Researcher: What surface does the nanobody cover on this carbon monoxide dehydrogenase from unclassified Acidobacteriota?

Modeller: A largely nonpolar patch formed by helices, neighbouring loops and a strand. All structures here are computed, as is every verdict on whether a replacement strengthens, weakens or maintains binding.

Researcher: These are the starting sequences, numbered sequentially rather than by an antibody scheme.

Target, possibly one domain of the enzyme: MNLSGTYQLKIPRQQVWEALNDPEVLRQCTPGCKEMRPTGDDSYDVLMEVGVGSVKGRYTGKIQISDRVPGEQYKLAVTGKGSAGFVNAEGLIQLIEEGDETRIEYSGQAHVGGPVAGVGQRIMEGAAKFIVGQFFKGVEAAVLQAPEDSESGLA

Nanobody: QVQLQESGGGLVQAGGSLRLSCAASGGTSGIFLMAWFRQAPGKAREFAAGILLNDDITDYEDSVKGRFTISRDNAKNTMYLQMNSLKPEDTAVYYCAALRFDKNVGYGKPGFERYWGKGTQVTVSS

Predicted structure:
Amino acid sequence: MNLSGTYQLKIPRQQVWEALNDPEVLRQCTPGCKEMRPTGDDSYDVLMEVGVGSVKGRYTGKIQISDRVPGEQYKLAVTGKGSAGFVNAEGLIQLIEEGDETRIEYSGQAHVGGPVAGVGQRIMEGAAKFIVGQFFKGVEAAVLQAPEDSESGLA
Amino acid sequence: QVQLQESGGGLVQAGGSLRLSCAASGGTSGIFLMAWFRQAPGKAREFAAGILLNDDITDYEDSVKGRFTISRDNAKNTMYLQMNSLKPEDTAVYYCAALRFDKNVGYGKPGFERYWGKGTQVTVSS
């Protein structure tokens, strides 16, 4: 499955870059993420939950970031597995400066297996695009909330 | 909580038609995907048709493509499956499913919630 898309963020590129390299922003903005534990400088183990009440699906996964060009681009690799199946995805994330805003361009591939692979490819691609979109909207919201504590020192 | 209620199942002769409905109620804000799955006797539950609610993109399992049409009515929070040219192999329990995104699940963290209906029986006689 090939995935590509663009997102416009009303945030300067440097701030988007800093947010995407902030593990707390990643944890807060990743839908369904219950835990995100660093396993290296650019890698994480994640625990995800999907469901309501006593009917919950648990998924475990790994996130690896590589090939950074600071402020401009990086590669992302994601693996996940649970009762509904597995996913292996990799892609390139590019940040394009457009005045005071940033256009995100992403392109990549995902391989999906197990029971979830039985859904139609158009639906799976659309759902993936929706999920990626919600992530970036969350990142934008987190930056625009202006985390004043990050600038504070001991007074 | 989202609740999904299927209706419209029943017994029909081969070549006939049925229209299934799935009414969603409760906290339906944030549902972005709805789908029909079906489970034939002795088989796993399988995807039949789905619809993305933000842009009405639809998809179908190959064996139903051209015979089944998924649609929705946003005003009633209801999804439909029009099943034409029914075959005996379409006999199954049909389940409505929904996937909801909530930006504040679990004390302000974004998350997904998946819901299933109880199913409605469709039986196609030869």

Taking the best design so far as the baseline, what happens with F32L in CDR1, G50A in CDR2, and F112I and Y115V in CDR3?

Modeller: This mutant is predicted to be severely damaging. In the baseline, F32 rests on target A127 and F130, F112 on target P31 and I131, and Y115 on target V52, while G50 grazes target I123. Losing these rings may strip away nonpolar contact, but the mutant cannot be placed reliably, so the cause is uncertain.

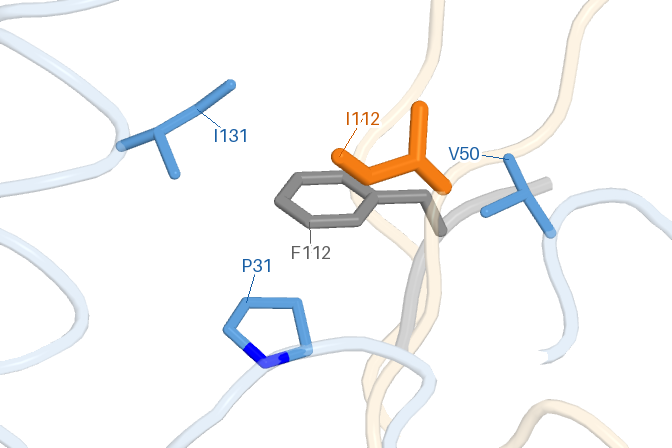
F112I near target P31, V50 and I131; close-ups show old side chains in gray, new ones in orange and target residues in blue. Dashes in these pictures mark polar contacts in a single prediction; only those that persist from model to model count as bonds in the text.

Researcher: And F32M with D59S in CDR2?

Modeller: Predicted affinity decreases sharply. M32 keeps the phenylalanine's partners. D59 lies against target G120, R122 and I123 and hydrogen-bonds to the backbone of Q121 and R122, whereas serine keeps I123 and bonds to target V119's backbone instead. Binder P110 also leaves target C29. Losing the carboxylate, which suits backbone amides, is a plausible but unisolated cause.

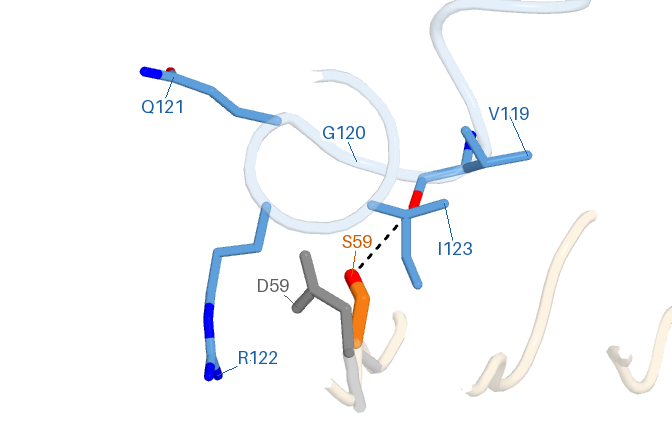
D59S beside target V119 through I123.

Researcher: What about N54I in CDR2 with V105G, K109R and R114E in CDR3?

Modeller: Together they are predicted to impair binding. I54 gains contact with target F130, position 105 stays unengaged, and R109 leaves a positive charge near target R27. Position 114's faint contact moves from target G51 to V52 and G53. Binder P110 again loses target C29, but no single cause stands out.

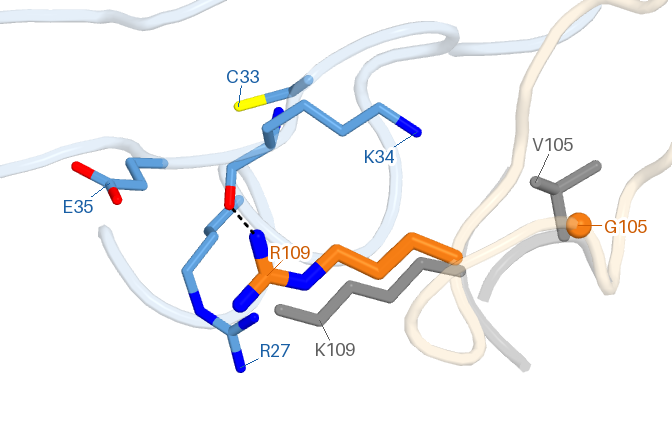
K109R and V105G with target R27, C33, K34 and E35.

Researcher: What does F112L do alone?

Modeller: It is predicted to improve binding and becomes the baseline. Leucine keeps target P31 and trades I131 for V50. A smaller, flexible hydrophobic side chain may fit this spot more comfortably than a rigid ring.

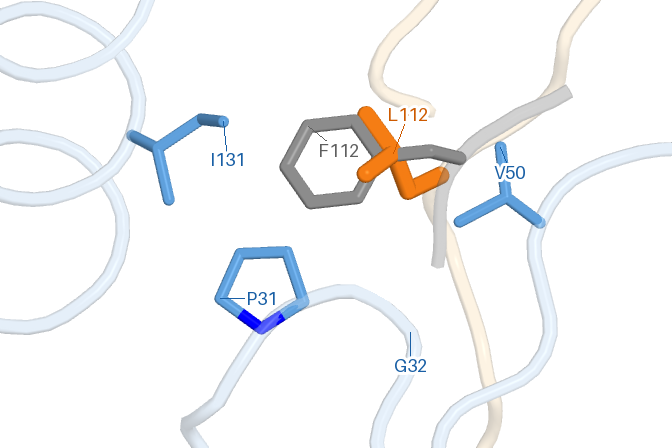
F112L among target P31, G32, V50 and I131.

Researcher: How do L99M, Y107K, L112F and R114E fare, all in CDR3?

Modeller: They are predicted to destabilize the complex. F112 returns from target V50 to I131, reversing the advantageous replacement, and K107 loses tyrosine's contact with target Q28. Position 99 stays unengaged, and E114 only skims target V50 and G51. The reversal probably contributes, though the others may too.

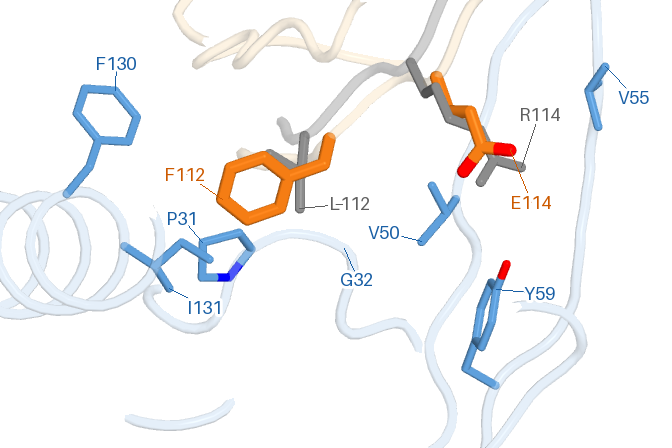
L112F and R114E near target P31, V50, Y59 and I131.

Researcher: And Y107V, G108H, P110I and L112V in that loop?

Modeller: A large decrease in affinity is predicted. Positions 107 and 108 lose touch with target Q28. Baseline P110 only brushes target G32 and E49, while I110 meets C29 and P31 and bonds to G32's backbone. V112 gains a backbone bond to target G51 but loses P31 and V50, perhaps because valine is too short.

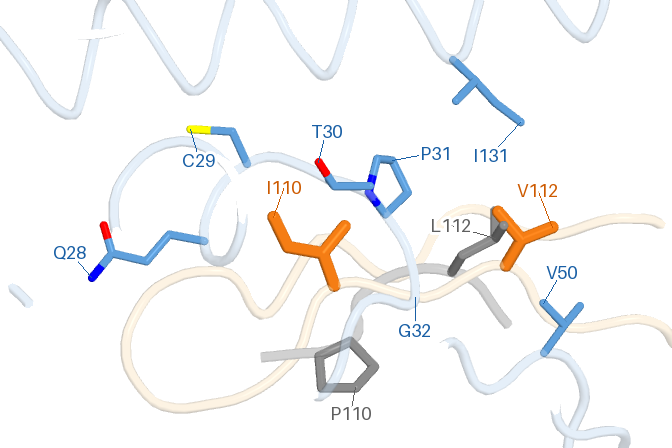
P110I and L112V with target Q28 through G32, V50 and I131.

Researcher: What follows from I57W in CDR2?

Modeller: It is predicted to impair binding greatly. Isoleucine leans on target R122, whereas tryptophan lies against target G126 and K129, and the nanobody shifts. The indole may be too bulky for the original arrangement.

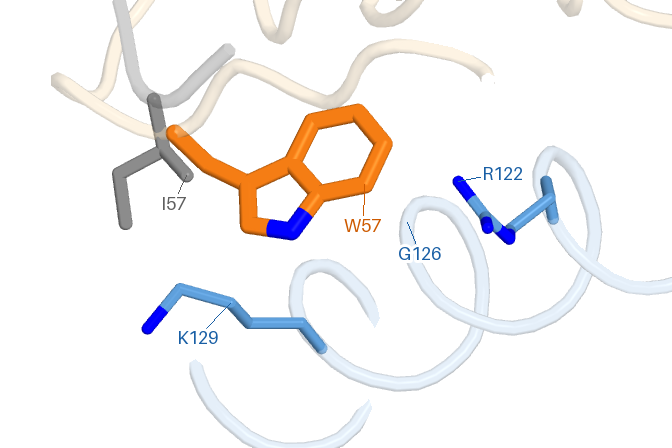
I57W near target R122, G126 and K129, with the old binder overlaid on the mutant's pose.

Researcher: What about K103R in CDR3?

Modeller: It is predicted to be tolerated, with essentially no change, so the baseline stays. Lysine has no lasting partner, and arginine hydrogen-bonds to target Q134. An exposed bond may gain little over bonding to water.

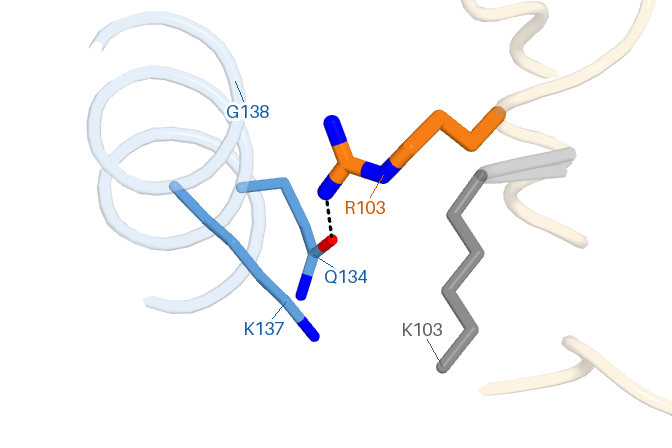
K103R beside target Q134, K137 and G138.

Researcher: And I57F with Y115F?

Modeller: The pair is predicted to be very damaging. F115 retains target V52, and F57 adds target I123 to R122. Binder F32, L52 and D59 gain contacts with target I131, A127 and I123 respectively, but binder T58 loses its backbone bond to R122. A ring at 57 may again disturb CDR2, although Y115F could contribute.

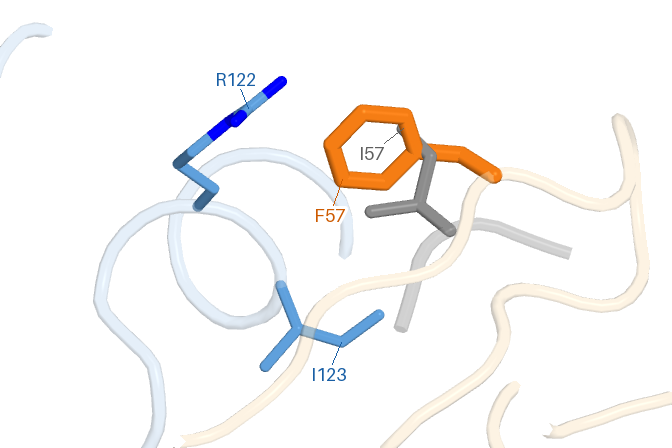
I57F next to target R122 and I123.

Researcher: How does L33I in CDR1 compare?

Modeller: Predicted affinity decreases. Isoleucine keeps leucine's contact with target I123 and adds A127, so the contacts do not explain the loss. Branching nearer the backbone might suit this site less well.

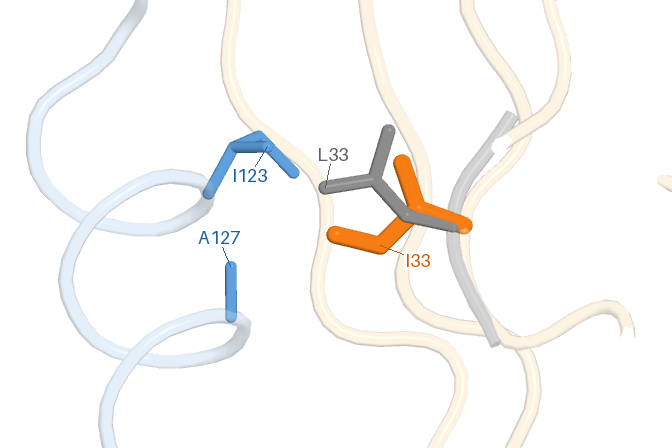
L33I with target I123 and A127.

Researcher: What happens with I51F and L52Q in CDR2?

Modeller: They are predicted to destabilize the complex substantially. Either residue at 51 just grazes target I123. Q52 stays against target G126 and bonds to its backbone but loses leucine's contact with I123, while binder N54 gains target F130. A polar amide may cover this nonpolar helix poorly, or F51 may strain the loop.

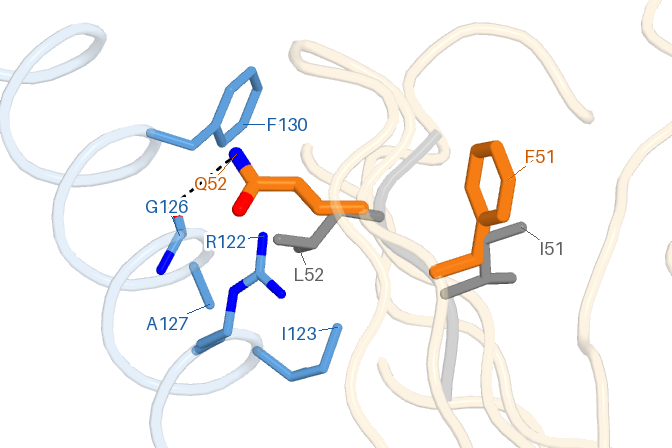
L52Q and I51F near target R122, I123, G126, A127 and F130.

Researcher: And L52S with F101N, Y107K and L112N in CDR3?

Modeller: Binding is predicted to be heavily impaired. Baseline F101 lies against target P31, F130 and Q134, while L52, Y107 and L112 cover target I123, Q28 and V50, among others. Swapping them for polar or charged residues probably removes much hydrophobic contact, but no trustworthy arrangement emerges to show which matters most.

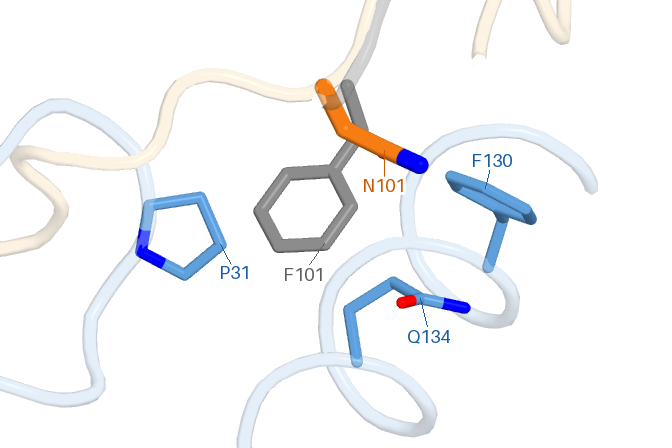
F101N near target P31, F130 and Q134, with the mutant overlaid on the baseline pose.

Researcher: What about G50N with P110F?

Modeller: Predicted affinity decreases steeply. N50 presses on target I123, which glycine only brushes. F110 goes from proline's light contacts to lying on target P31, G32 and V50, with a backbone bond to target G51. The nanobody binds in a different modelled orientation, suggesting that the added bulk or lost proline is incompatible with the original one.

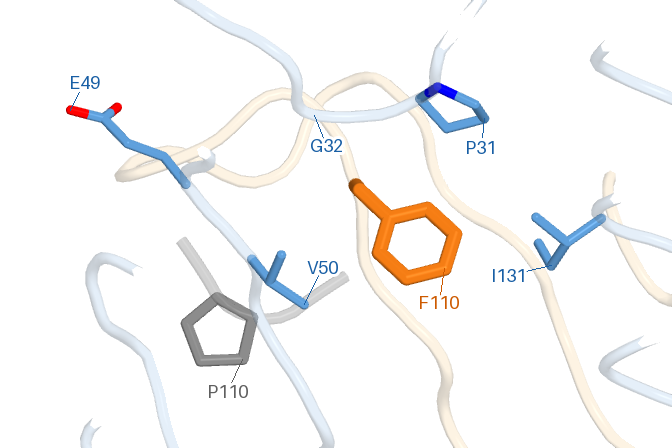
P110F near target P31, G32, E49, V50 and I131, with the old binder overlaid on the mutant's pose.

Researcher: And I57T by itself?

Modeller: It is predicted to be damaging. Threonine only skims target R122 and I123. Binder F32 gains target I131, while L112 loses target V50. Given the aromatic mutants too, position 57 seems to prefer a medium aliphatic side chain against R122's hydrocarbon stem.

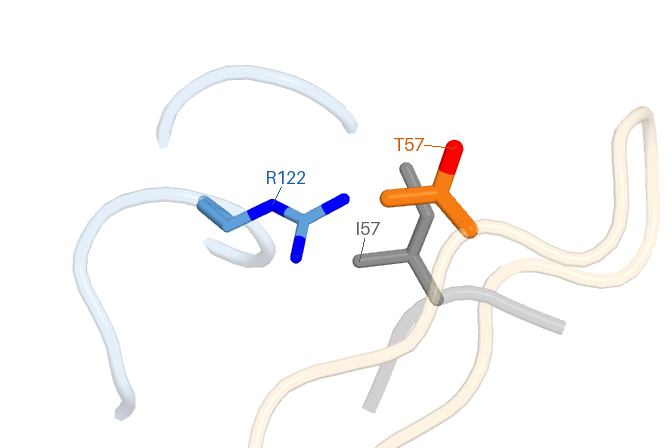
I57T beside target R122.

Researcher: What does K103R do alongside R114L?

Modeller: This combination is predicted to be advantageous, and both replacements enter the baseline. R103 hydrogen-bonds to target Q134, including its backbone. Position 114 stays lightly engaged with target V50 and G51, exchanging target Y59 for V52. Since K103R alone is neutral, R114L or the pairing probably accounts for the gain, perhaps because leucine suits this valine-rich stretch.

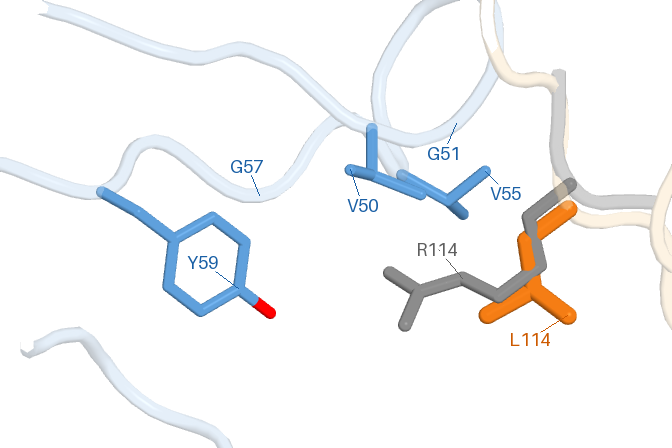
R114L near target V50, G51, V55, G57 and Y59.

Researcher: How about N54D with D102Y, E113N and L114I in CDR3?

Modeller: Predicted affinity increases, making this mutant the baseline. Positions 54 and 102 remain unengaged. Where E113 rests on target V52, N113 meets target G51 and bonds to G53's backbone. I114 settles firmly against target V50 and pairs its backbone with G51 and G53. Binder L112 and Y115 lose target V50 and V52 respectively. The strand-like pairing may outweigh those losses, though no replacement is isolated.

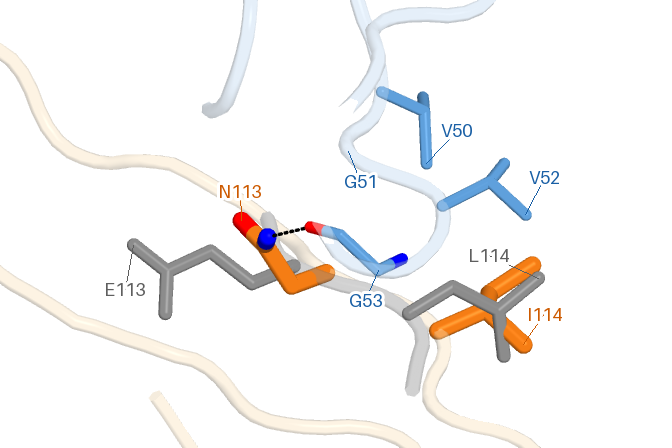
L114I and E113N along target V50 through G53.

Researcher: And L52F?

Modeller: It is predicted to destabilize the complex strongly. Leucine now rests on target G126, and phenylalanine adds I123 and A127. However, binder F47 in the framework loses target G120, R103 loses a bond to target Q134, and L112 leaves target P31. The ring may wedge the surfaces apart elsewhere.

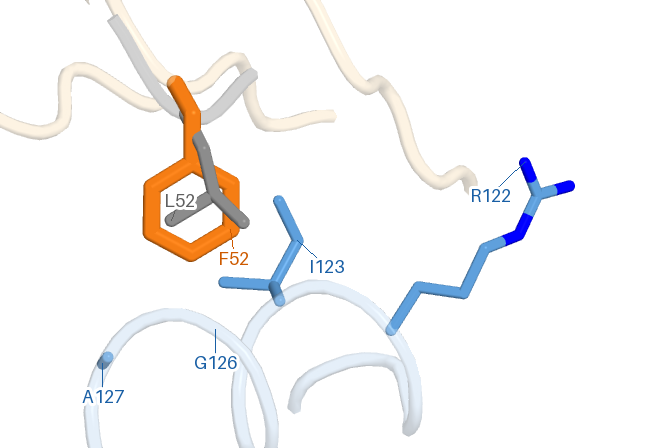
L52F against target R122, I123, G126 and A127.

Researcher: Which design comes out best overall?

Modeller: The one carrying N54D, D102Y, K103R, F112L, E113N and R114I. Its predicted binding is far better than at the start, and its interface is modelled with confidence.

Final sequence: QVQLQESGGGLVQAGGSLRLSCAASGGTSGIFLMAWFRQAPGKAREFAAGILLDDDITDYEDSVKGRFTISRDNAKNTMYLQMNSLKPEDTAVYYCAALRFYRNVGYGKPGLNIYWGKGTQVTVSS

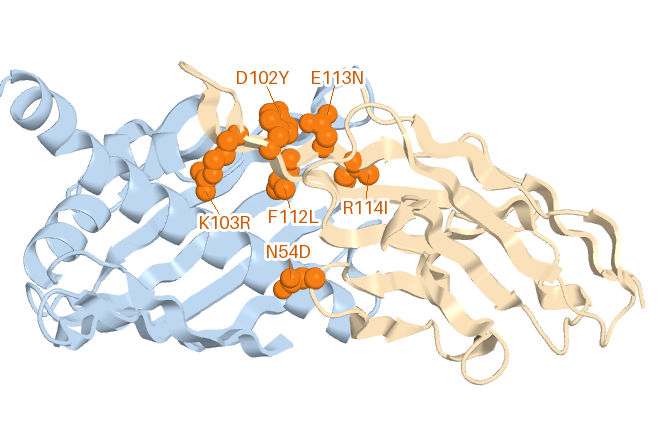
The final complex, with the target pale blue, the binder pale orange and side chains that differ from the start as orange spheres.

Researcher: What does this target want from a binder?

Modeller: The predictions favor closely fitted hydrophobic side chains supported by backbone hydrogen bonds. Binder F32 and F101 supply rings against target F130, and framework F47 covers target V119 and G120. Along the target's R122 to G126 stretch, single replacements support keeping binder L33, L52 and I57, while T58 and the D59 carboxylate provide the bonding.

In CDR3, the predictions favor leucine at 112 against target P31 and, in the final model, I131, with P110 beside target C29. An aliphatic residue at 114 and asparagine at 113 appear to suit target V50 through G53, although that evidence comes from combined replacements. Arginine at 103 reaches target Q134 but offers little alone.

They argue against aromatic bulk at binder 52 or 57, threonine at 57, isoleucine at 33 and, less certainly, polar replacements at the hydrophobic contacts. Extra contact at one position is a poor guide unless the rest of the modelled interface stays in place.